# Mutating an antibody Fv against Bacillaceae glutaredoxin

Target, glutaredoxin from Bacillaceae: MTKQNVVVYVSEDCSQCDKVLSHLENWEVEYTEKNISQNKQFIQELQHQKVYGTPAVFVDDLKILGFQKNKLKQALGIDTGSTFYKGSKLHFKRQ

Starting Fv, numbered sequentially along each chain: VH: EVQLVQSGAEVKKPGASVKVSCKASGYTFRRGRIHWVRQAPGQGLEWIGGIDPVLGETKYRRKFQGRVTMTADTSTSTVYMELSSLRSEDTAVYYCTRKERRSLGSAFQYWGQGTLVTVSS VL: DVQVTQSPSSLSASVGDRVTITCRSSQSIPYKNYSHYLSWYLHKPGKAPQLLIYGATNLASGVPDRFSGSGSGTDFTLTISSLQPEDFATYYCLQSYFGTSTFGQGTKVEIK

Computed backbone of the complex, before any changes:
């Protein structure tokens, strides 16, 4: 079993953020949501990572900026459409 | 304070359709999913299905596929469940409920007040 | 569809008794995201269901600590360590992993 740390930075009234969150929920991926509209400290966290927009998804050490469905699937090990193989396919993109 | 408020009781004849509404407040509607659960008199709880309001994606229990349609209106923060070809055994209290995040085991913590649908000839 | 069966269908017990209700799933409910996708509910006539236990073992907010959950795979248990008069209700387990959700048929707990 491989644990991934998934953090998603979002803002209010952000349709692309909604799509990211909806796909993560549908894929049953655990994530931490950080809403920059509710806490300005999260803006500082993003700027420290040299990120200047939302949505921003961090899968361990991988940054995925904007809504990039295929990159999310690859980073999370969600390819070929089988959720029960998810753990065995983690990190295949990094190779 | 999450609140789910449902439409009022309905009386229908066999073969008709019913459409129950569920208005959500107290959370960002586009970031929550609404599910429907019913209880017929003298019976247990039965999951019907759920909807993702952003993607419009639905999941239905097999026994309801073909008879149930769920839709969402993000402008009014409202989900609808329509059940067609009603039978007397569809007489039940219908609840909407919000599916919690996966860190909460995808449980149902928040529930609407329930809507009684009576199907009688 | 995944089937979920509770045992017993009903029971009678006295105040102070330890009550155990079991829930069996027809398919193994995996442990993912630090959770078994299995929850327990209390339901009283005329009221909406109340969440007691989420993730198989976690006590929901505001729920007394006499309630506890355990189990993994196909077999899960709800325990009430010391039954109280307000615990007269029907109890349900719910599996929520396999893209659909399935309630057990319920266990009616009657207080003598």
């Amino acid at each position: 079993m491989t644990k991934q740390n998934v953090v998603v930075y979002v803002s209010e009234d952000c349709s692309q953020c909604d799509k990211v969150l909806s796909h993560l929920e549908n894929w049953e991926v655990e994530y931490t949501e950080k809403n920059i509209s509710q806490n300005k400290q999260f803006i500082q966290e993003l700027q420290h990572q040299k990120v200047y927009g939302t949505p921003a998804v961090f899968v361990d050490d991988l940054k995925i900026l904007g809504f990039q469905k295929n990159k999310l699937k690859q980073a999370l090990g969600i390819d070929t459409g089988s959720t029960f193989y998810k753990g065995s396919k983690l990190h295949f993109k990094r190779q | 304070e999450v609140q789910l408020v449902q439409s009022g009781a309905e009386v229908k004849k066999p073969g008709a359709s019913v459409k129950v509404s569920c208005k959500a407040s107290g959370y960002t509607f586009r970031r929550g999913r609404i599910h429907w659960v019913r209880q017929a008199p003298g019976q247990g709880l039965e999951w019907i299905g759920g909807i993702d309001p952003v993607l419009g994606e639905t999941k239905y229990r097999r026994k309801f596929q073909g008879r149930v349609t769920m839709t969402a209106d993000t402008s009014t923060s409202t989900v609808y469940m329509e059940l067609s070809s009603l039978r007397s055994e569809d007489t039940a209290v219908y609840y909407c409920t919000r599916k919690e995040r996966r860190s909460l085991g995808s449980a149902f913590q928040y529930w609407g007040q329930g809507t009684l649908v009576t199907v009688s000839s | 569809d995944v089937q979920v069966t509770q045992s017993p269908s009903s029971l009678s017990a006295s105040v102070g008794d330890r009550v155990t209700i079991t829930c069996r799933s027809s398919q193994s409910i995996p442990y993912k995201n630090y959770s078994h996708y299995l929850s327990w509910y209390l339901h009283k006539p005329g009221k909406a269901p109340q969440l007691l236990i989420y993730g198989a073992t976690n006590l929901a907010s505001g729920v007394p600590d006499r309630f506890s959950g355990s189990g993994s795979g196909t077999d899960f248990t709800l325990t009430i360590s010391s039954l109280q008069p307000e615990d007269f209700a029907t109890y349900y387990c719910l599996q929520s992993y396999f893209g659909t959700s399935t309630f057990g048929q319920g266990t009616k707990v009657e207080i003598k």

All structures and effects on binding here are predictions, not measurements, and may be mistaken.

## Round 1: heavy-chain R33P and L55F

Heavy-chain R33P with L55F ranks far lower than the starting design, which remains the parent. In the parent, R33 in CDR-H1 forms a salt bridge with target E25, and L55 in CDR-H2 rests against target S22 and H23. The variant cannot be placed reliably. Proline removes a charge and constrains the backbone, while phenylalanine adds bulk, so either could be responsible.

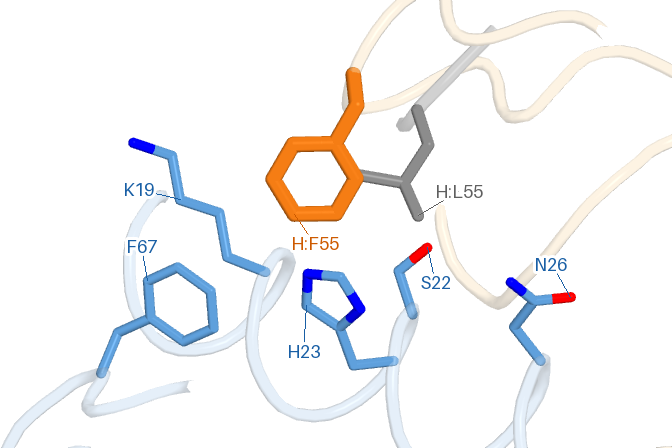
Heavy-chain L55F near target K19, S22, H23, N26 and F67, with the old side chain gray, the new one orange and target residues blue. Throughout, dashed lines are the polar contacts of just the one model drawn; the text counts only contacts that most of the models share.

## Round 2: heavy-chain R30I

Heavy-chain R30I in CDR-H1 is computed to be unfavorable and is dropped. The arginine lies against target D18 and pairs with its charge, a pairing isoleucine cannot make. Without a dependable model of the new complex, it is unclear whether that loss is the cause.

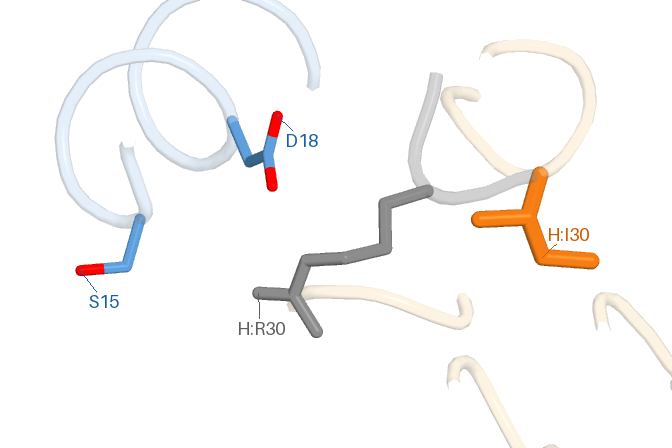
Heavy-chain R30I beside target S15 and D18.

## Round 3: light-chain Y97H

Light-chain Y97H is predicted to be harmless but no gain, so the parent stays. Either ring at this CDR-L3 position only grazes target E28. The Fv shifts, letting light-chain N33 hydrogen-bond to the target Q4 backbone and light-chain Y34 meet target E28, with no evident net benefit.

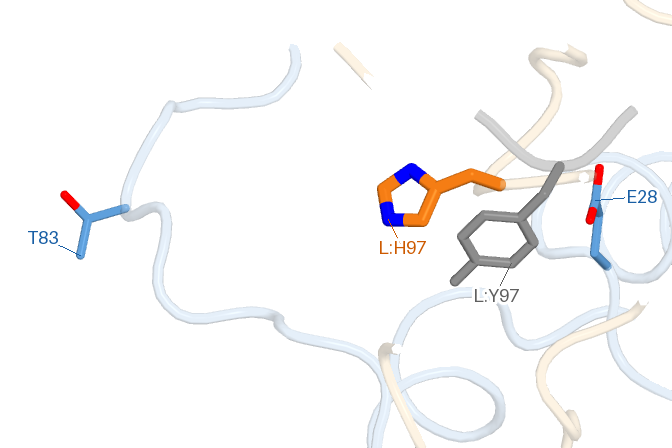
Light-chain Y97H with target E28 and T83.

## Round 4: heavy-chain L55K

The modelled interface deteriorates with heavy-chain L55K, which is not kept. Leucine covers target S22 and H23 on a helix, whereas the lysine variant has no trustworthy placement. A compact nonpolar side chain may suit this patch better than a flexible, charged one.

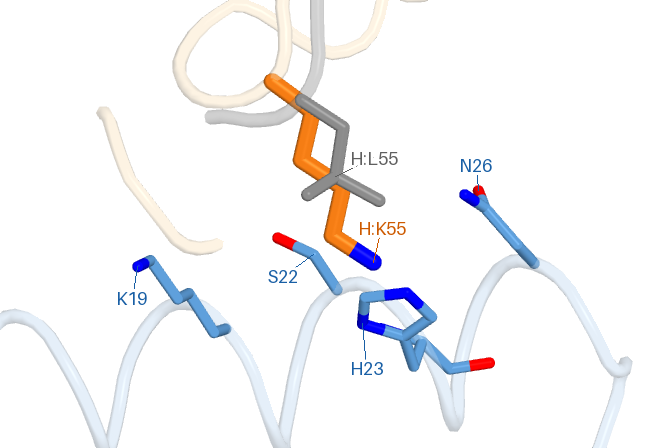
Heavy-chain L55K laid onto the parent's pose, near target K19, S22, H23 and N26.

## Round 5: heavy-chain V54N and light-chain G99P

Heavy-chain V54N with light-chain G99P ranks higher and becomes the parent. In CDR-H2, valine sits against target D18, K19 and S22. Asparagine still touches D18 and adds hydrogen bonds to its backbone and to S22, while heavy-chain R30 loses its salt bridge to D18. In CDR-L3, proline skims target E28 as glycine does. The gain could come from the new hydrogen bonds, a stiffer light-chain loop or both.

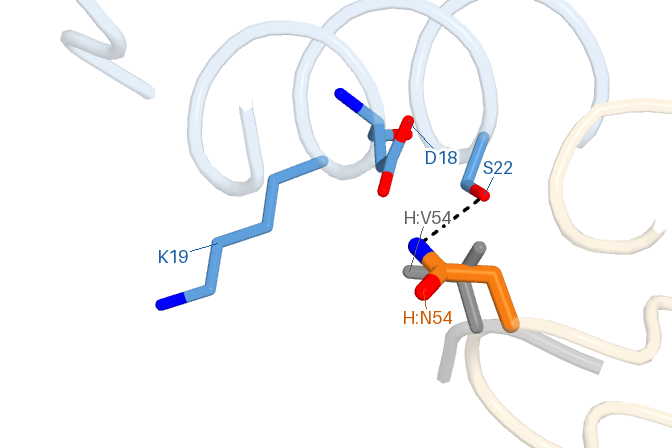
Heavy-chain V54N against target D18, K19 and S22.

## Round 6: heavy-chain E57Q

With heavy-chain E57Q the modelled interface improves, and the mutation is carried forward. Both side chains at this CDR-H2 position touch and hydrogen-bond to target N26, and heavy-chain R101 loses a hydrogen bond to target Y31, so the contacts do not explain the gain. Removing a negative charge near an acidic surface plausibly helps.

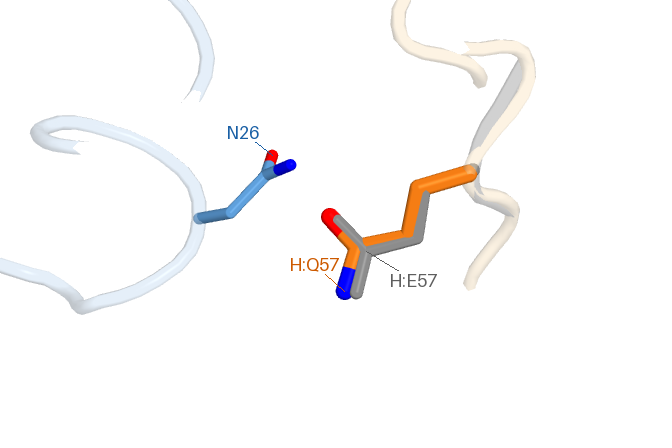
Heavy-chain E57Q next to target N26.

## Round 7: heavy-chain G32Y and Q57I

Heavy-chain G32Y and Q57I together rank level with the parent, which is retained. Position 32 in CDR-H1 makes no lasting target contact before or after. Isoleucine stays against target N26 but cannot keep glutamine's hydrogen bond. Heavy-chain R33 also trades its hydrogen bond to N26 for a salt bridge with target E25, so gains and losses may cancel.

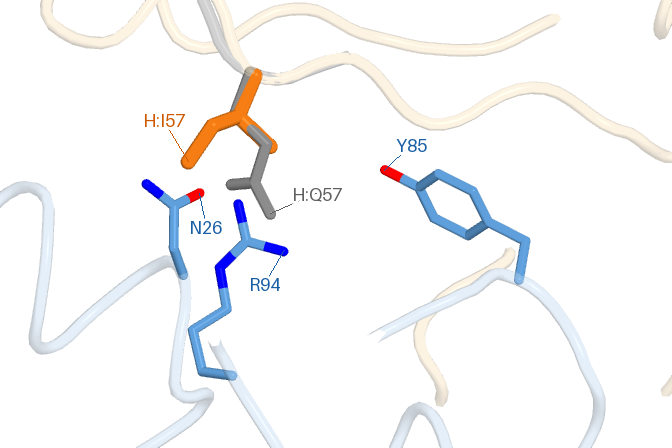
Heavy-chain Q57I, with the parent laid onto the new pose, near target N26, Y85 and R94.

## Round 8: heavy-chain G32Y and light-chain K32S

Combining heavy-chain G32Y with light-chain K32S is computed to be favorable, giving a new parent. In CDR-L1, lysine lies against target M1 and E30, while serine keeps the E30 contact and adds a hydrogen bond to it. The tyrosine again has no stable target partner.

Elsewhere, heavy-chain K99 gains a salt bridge to target E25, heavy-chain D52 settles against target N26, and the light-chain Y31 backbone hydrogen-bonds to target K3. Heavy-chain T28 and Q57 lose hydrogen bonds to target E12 and N26, respectively. The benefit may lie in this wider rearrangement and cannot be assigned to either mutation alone.

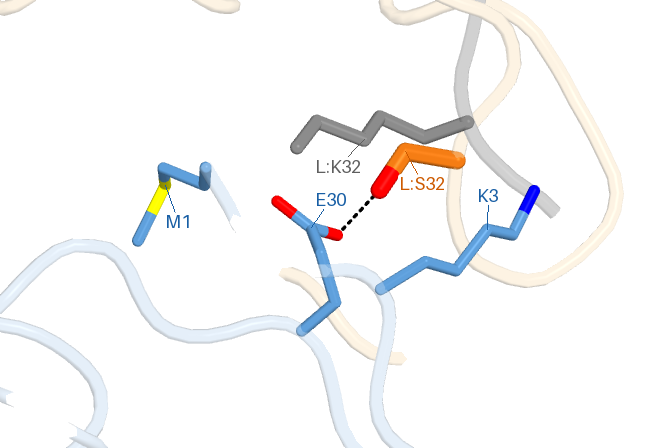
Light-chain K32S with target M1, K3 and E30.

## Round 9: heavy-chain N54I and S103Y

Heavy-chain N54I with S103Y is predicted to be very harmful and is discarded. Isoleucine touches target D18 but gives up the hydrogen bonds to its backbone and to target S22. In CDR-H3, tyrosine extends serine's contact with target Y31 to E33. The salt bridge from heavy-chain K99 to target E25 disappears. Losing asparagine's bonds is a plausible cause, consistent with round 5, though tyrosine's bulk may contribute.

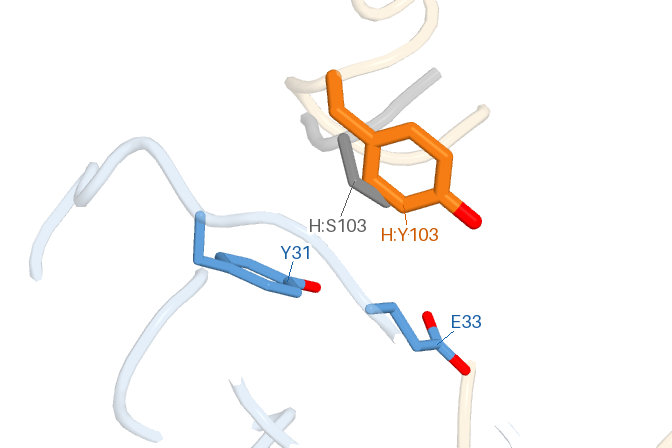
Heavy-chain S103Y beside target Y31 and E33.

## Round 10: heavy-chain R31M and R33H

The modelled interface deteriorates sharply with heavy-chain R31M and R33H, and the parent stands. R31 in CDR-H1 hydrogen-bonds to the backbone of target S11 and C14, pairs with target D18 and leans on target L21. Methionine keeps only packing against D18 and L21. Histidine preserves R33's hydrogen bond to target N26 and touches target E25, so suspicion falls mainly on R31M, although it is not tested alone.

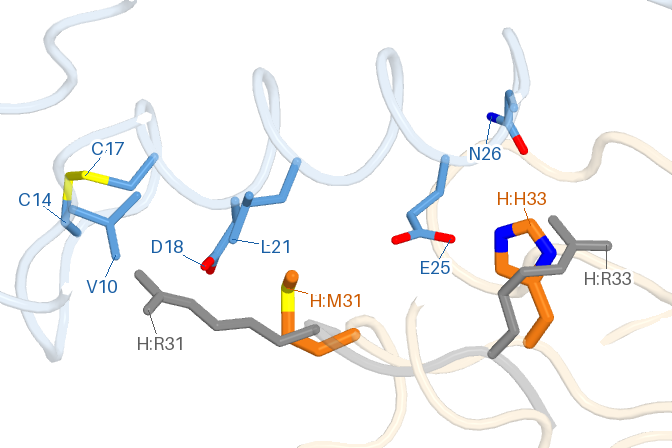
Heavy-chain R31M and R33H among target C14, D18, L21, E25 and N26.

## Round 11: light-chain Y31G and P99T

Light-chain Y31G with P99T is computed to be roughly neutral and is not adopted. Glycine in CDR-L1 loses the backbone hydrogen bond to target K3. Threonine keeps proline's contact with target E28 and adds a hydrogen bond, perhaps offsetting that loss and the broken salt bridge between heavy-chain R102 and target E30.

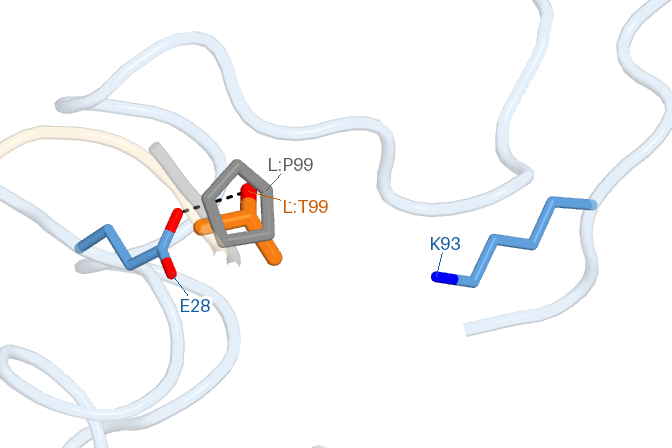
Light-chain P99T near target E28 and K93.

## Round 12: heavy-chain R102L

Heavy-chain R102L ranks lower, leaving the parent unchanged. This CDR-H3 arginine lies along target E25 and E28, hydrogen-bonds to E25 through its own backbone and forms a salt bridge with target E30. Leucine spreads over target E25, E28, V29 and Y31 but makes neither polar link. Broader packing apparently cannot replace charge pairing on this acidic stretch.

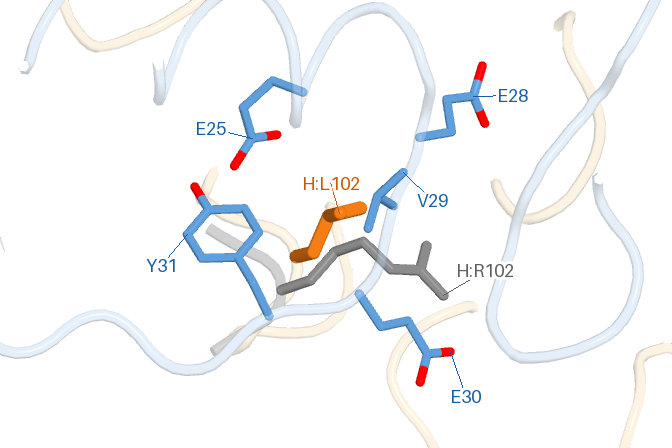
Heavy-chain R102L with target E25, E28, V29, E30 and Y31.

## Round 13: heavy-chain L55T and T58E

Together, heavy-chain L55T and T58E are computed to be strongly unfavorable, and neither is kept. Threonine at 55 hydrogen-bonds to target N26 but no longer covers target S22 and H23. Position 58, also in CDR-H2, has no persistent contact in either form. Lost packing would fit round 4, and added negative charge may also be repelled by the acidic surface.

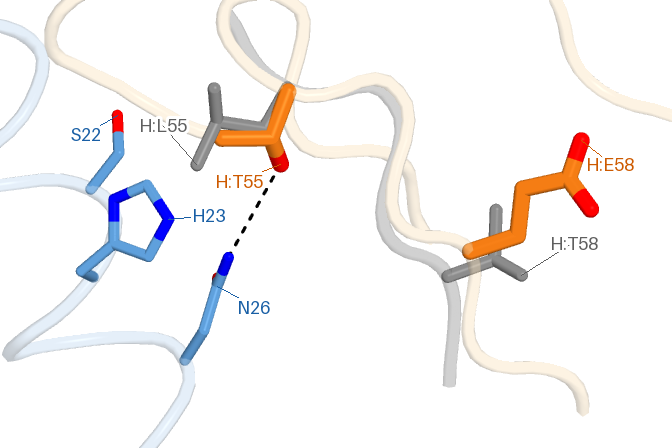
Heavy-chain L55T and T58E with target S22, H23 and N26.

## Round 14: heavy-chain R31S and light-chain N33D

Heavy-chain R31S with light-chain N33D ranks far lower and is set aside. Serine reduces arginine's network to a hydrogen bond with target D18. In CDR-L1, asparagine touches target E30 and hydrogen-bonds to the target Y31 backbone, whereas aspartate only rests on target T32, and the Fv shifts. Both the lost arginine and repulsion from target E30 could contribute.

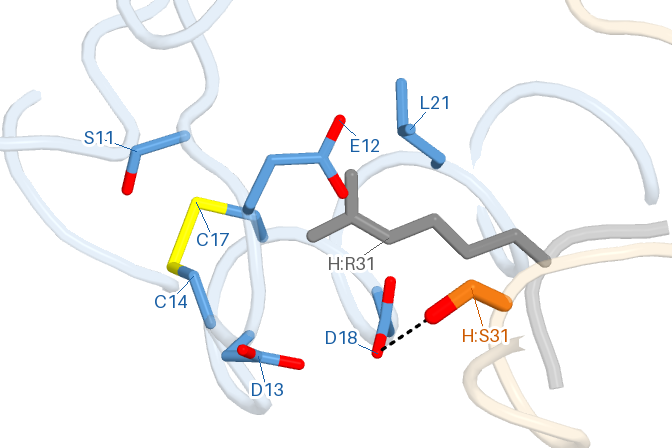
Heavy-chain R31S near target S11, C14, D18 and L21.

## Round 15: heavy-chain R101M

Heavy-chain R101M in CDR-H3 is predicted to be harmful, so arginine stays. Methionine preserves the packing against target L21 and E25 but loses the salt bridge to target E33. Other contacts also rearrange, but the simplest inference is that arginine's charged tip matters.

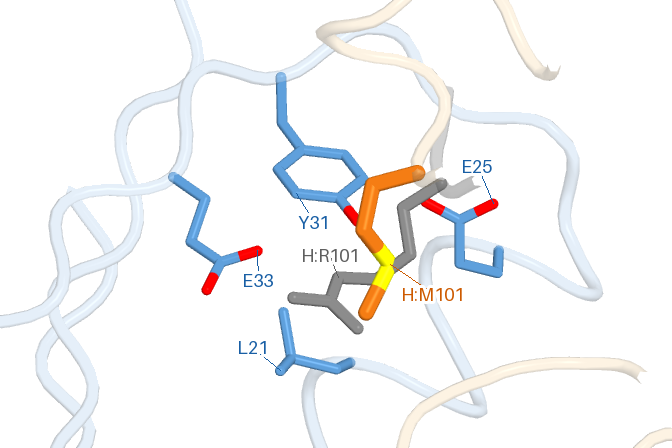
Heavy-chain R101M among target L21, E25, Y31 and E33.

## Round 16: heavy-chain N54H and R101K

With heavy-chain N54H and R101K the modelled interface deteriorates, and the parent is kept. Histidine retains asparagine's hydrogen bonds and adds packing against target D18, K19 and S22. Lysine hardly reaches target E25, Y31 and E33, and heavy-chain R102 loses its hold on E25. This suggests that position 101 needs arginine's reach as well as its charge, though a cost from histidine cannot be excluded.

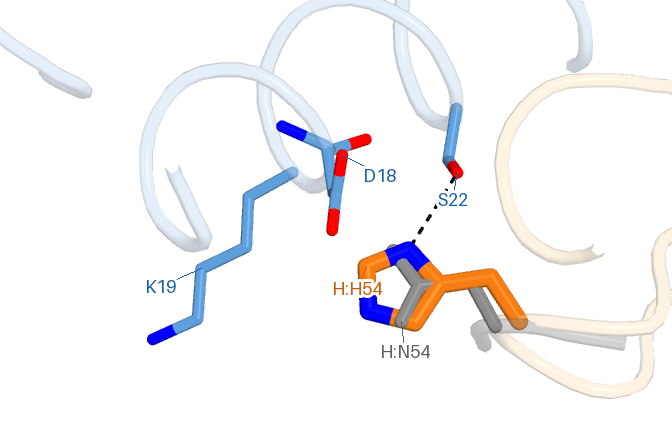
Heavy-chain N54H against target D18, K19 and S22.

## The best design and what the predictions favor

The round 8 design is the best overall and ranks far higher than the start, with a confidently modelled interface. It carries heavy-chain G32Y, V54N and E57Q, and light-chain K32S and G99P.

Final sequence: VH: EVQLVQSGAEVKKPGASVKVSCKASGYTFRRYRIHWVRQAPGQGLEWIGGIDPNLGQTKYRRKFQGRVTMTADTSTSTVYMELSSLRSEDTAVYYCTRKERRSLGSAFQYWGQGTLVTVSS VL: DVQVTQSPSSLSASVGDRVTITCRSSQSIPYSNYSHYLSWYLHKPGKAPQLLIYGATNLASGVPDRFSGSGSGTDFTLTISSLQPEDFATYYCLQSYFPTSTFGQGTKVEIK

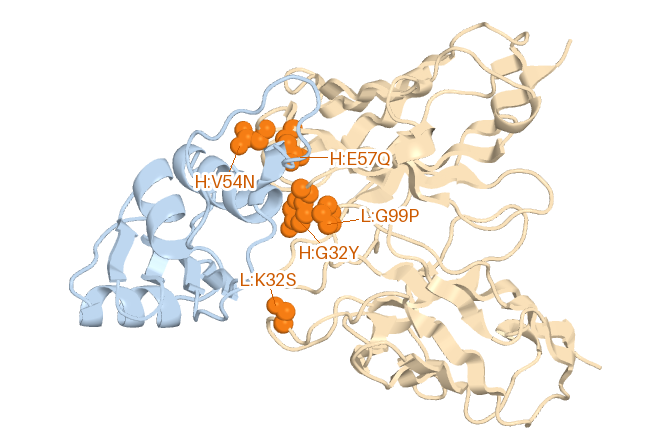
The final complex, with the target pale blue, the binder pale orange and side chains that differ from the start as orange spheres.

The predictions favor long, positive side chains facing this target's acidic residues. Heavy-chain R31, R101 and R102 pair with target D18, E33 and E30, respectively, while also packing against the surface. Heavy-chain K59 and K99 pair with target E28 and E25, though neither is tested by mutation.

Along the target helix, the preferred heavy chain has a hydrogen-bonding residue at 54, leucine at 55 and neutral glutamine rather than glutamate at 57. Around target E30, the best model uses uncharged polar groups from light-chain S32, N33 and Y37. Light-chain positions 31, 97 and 99 appear more tolerant.

The predictions argue against replacing the interface arginines, including heavy-chain R30, or trading heavy-chain L55 for a polar residue. More tentatively, since the evidence comes largely from paired mutations, they disfavor a nonpolar side chain at heavy-chain 54 and new acidic residues near this already acidic site.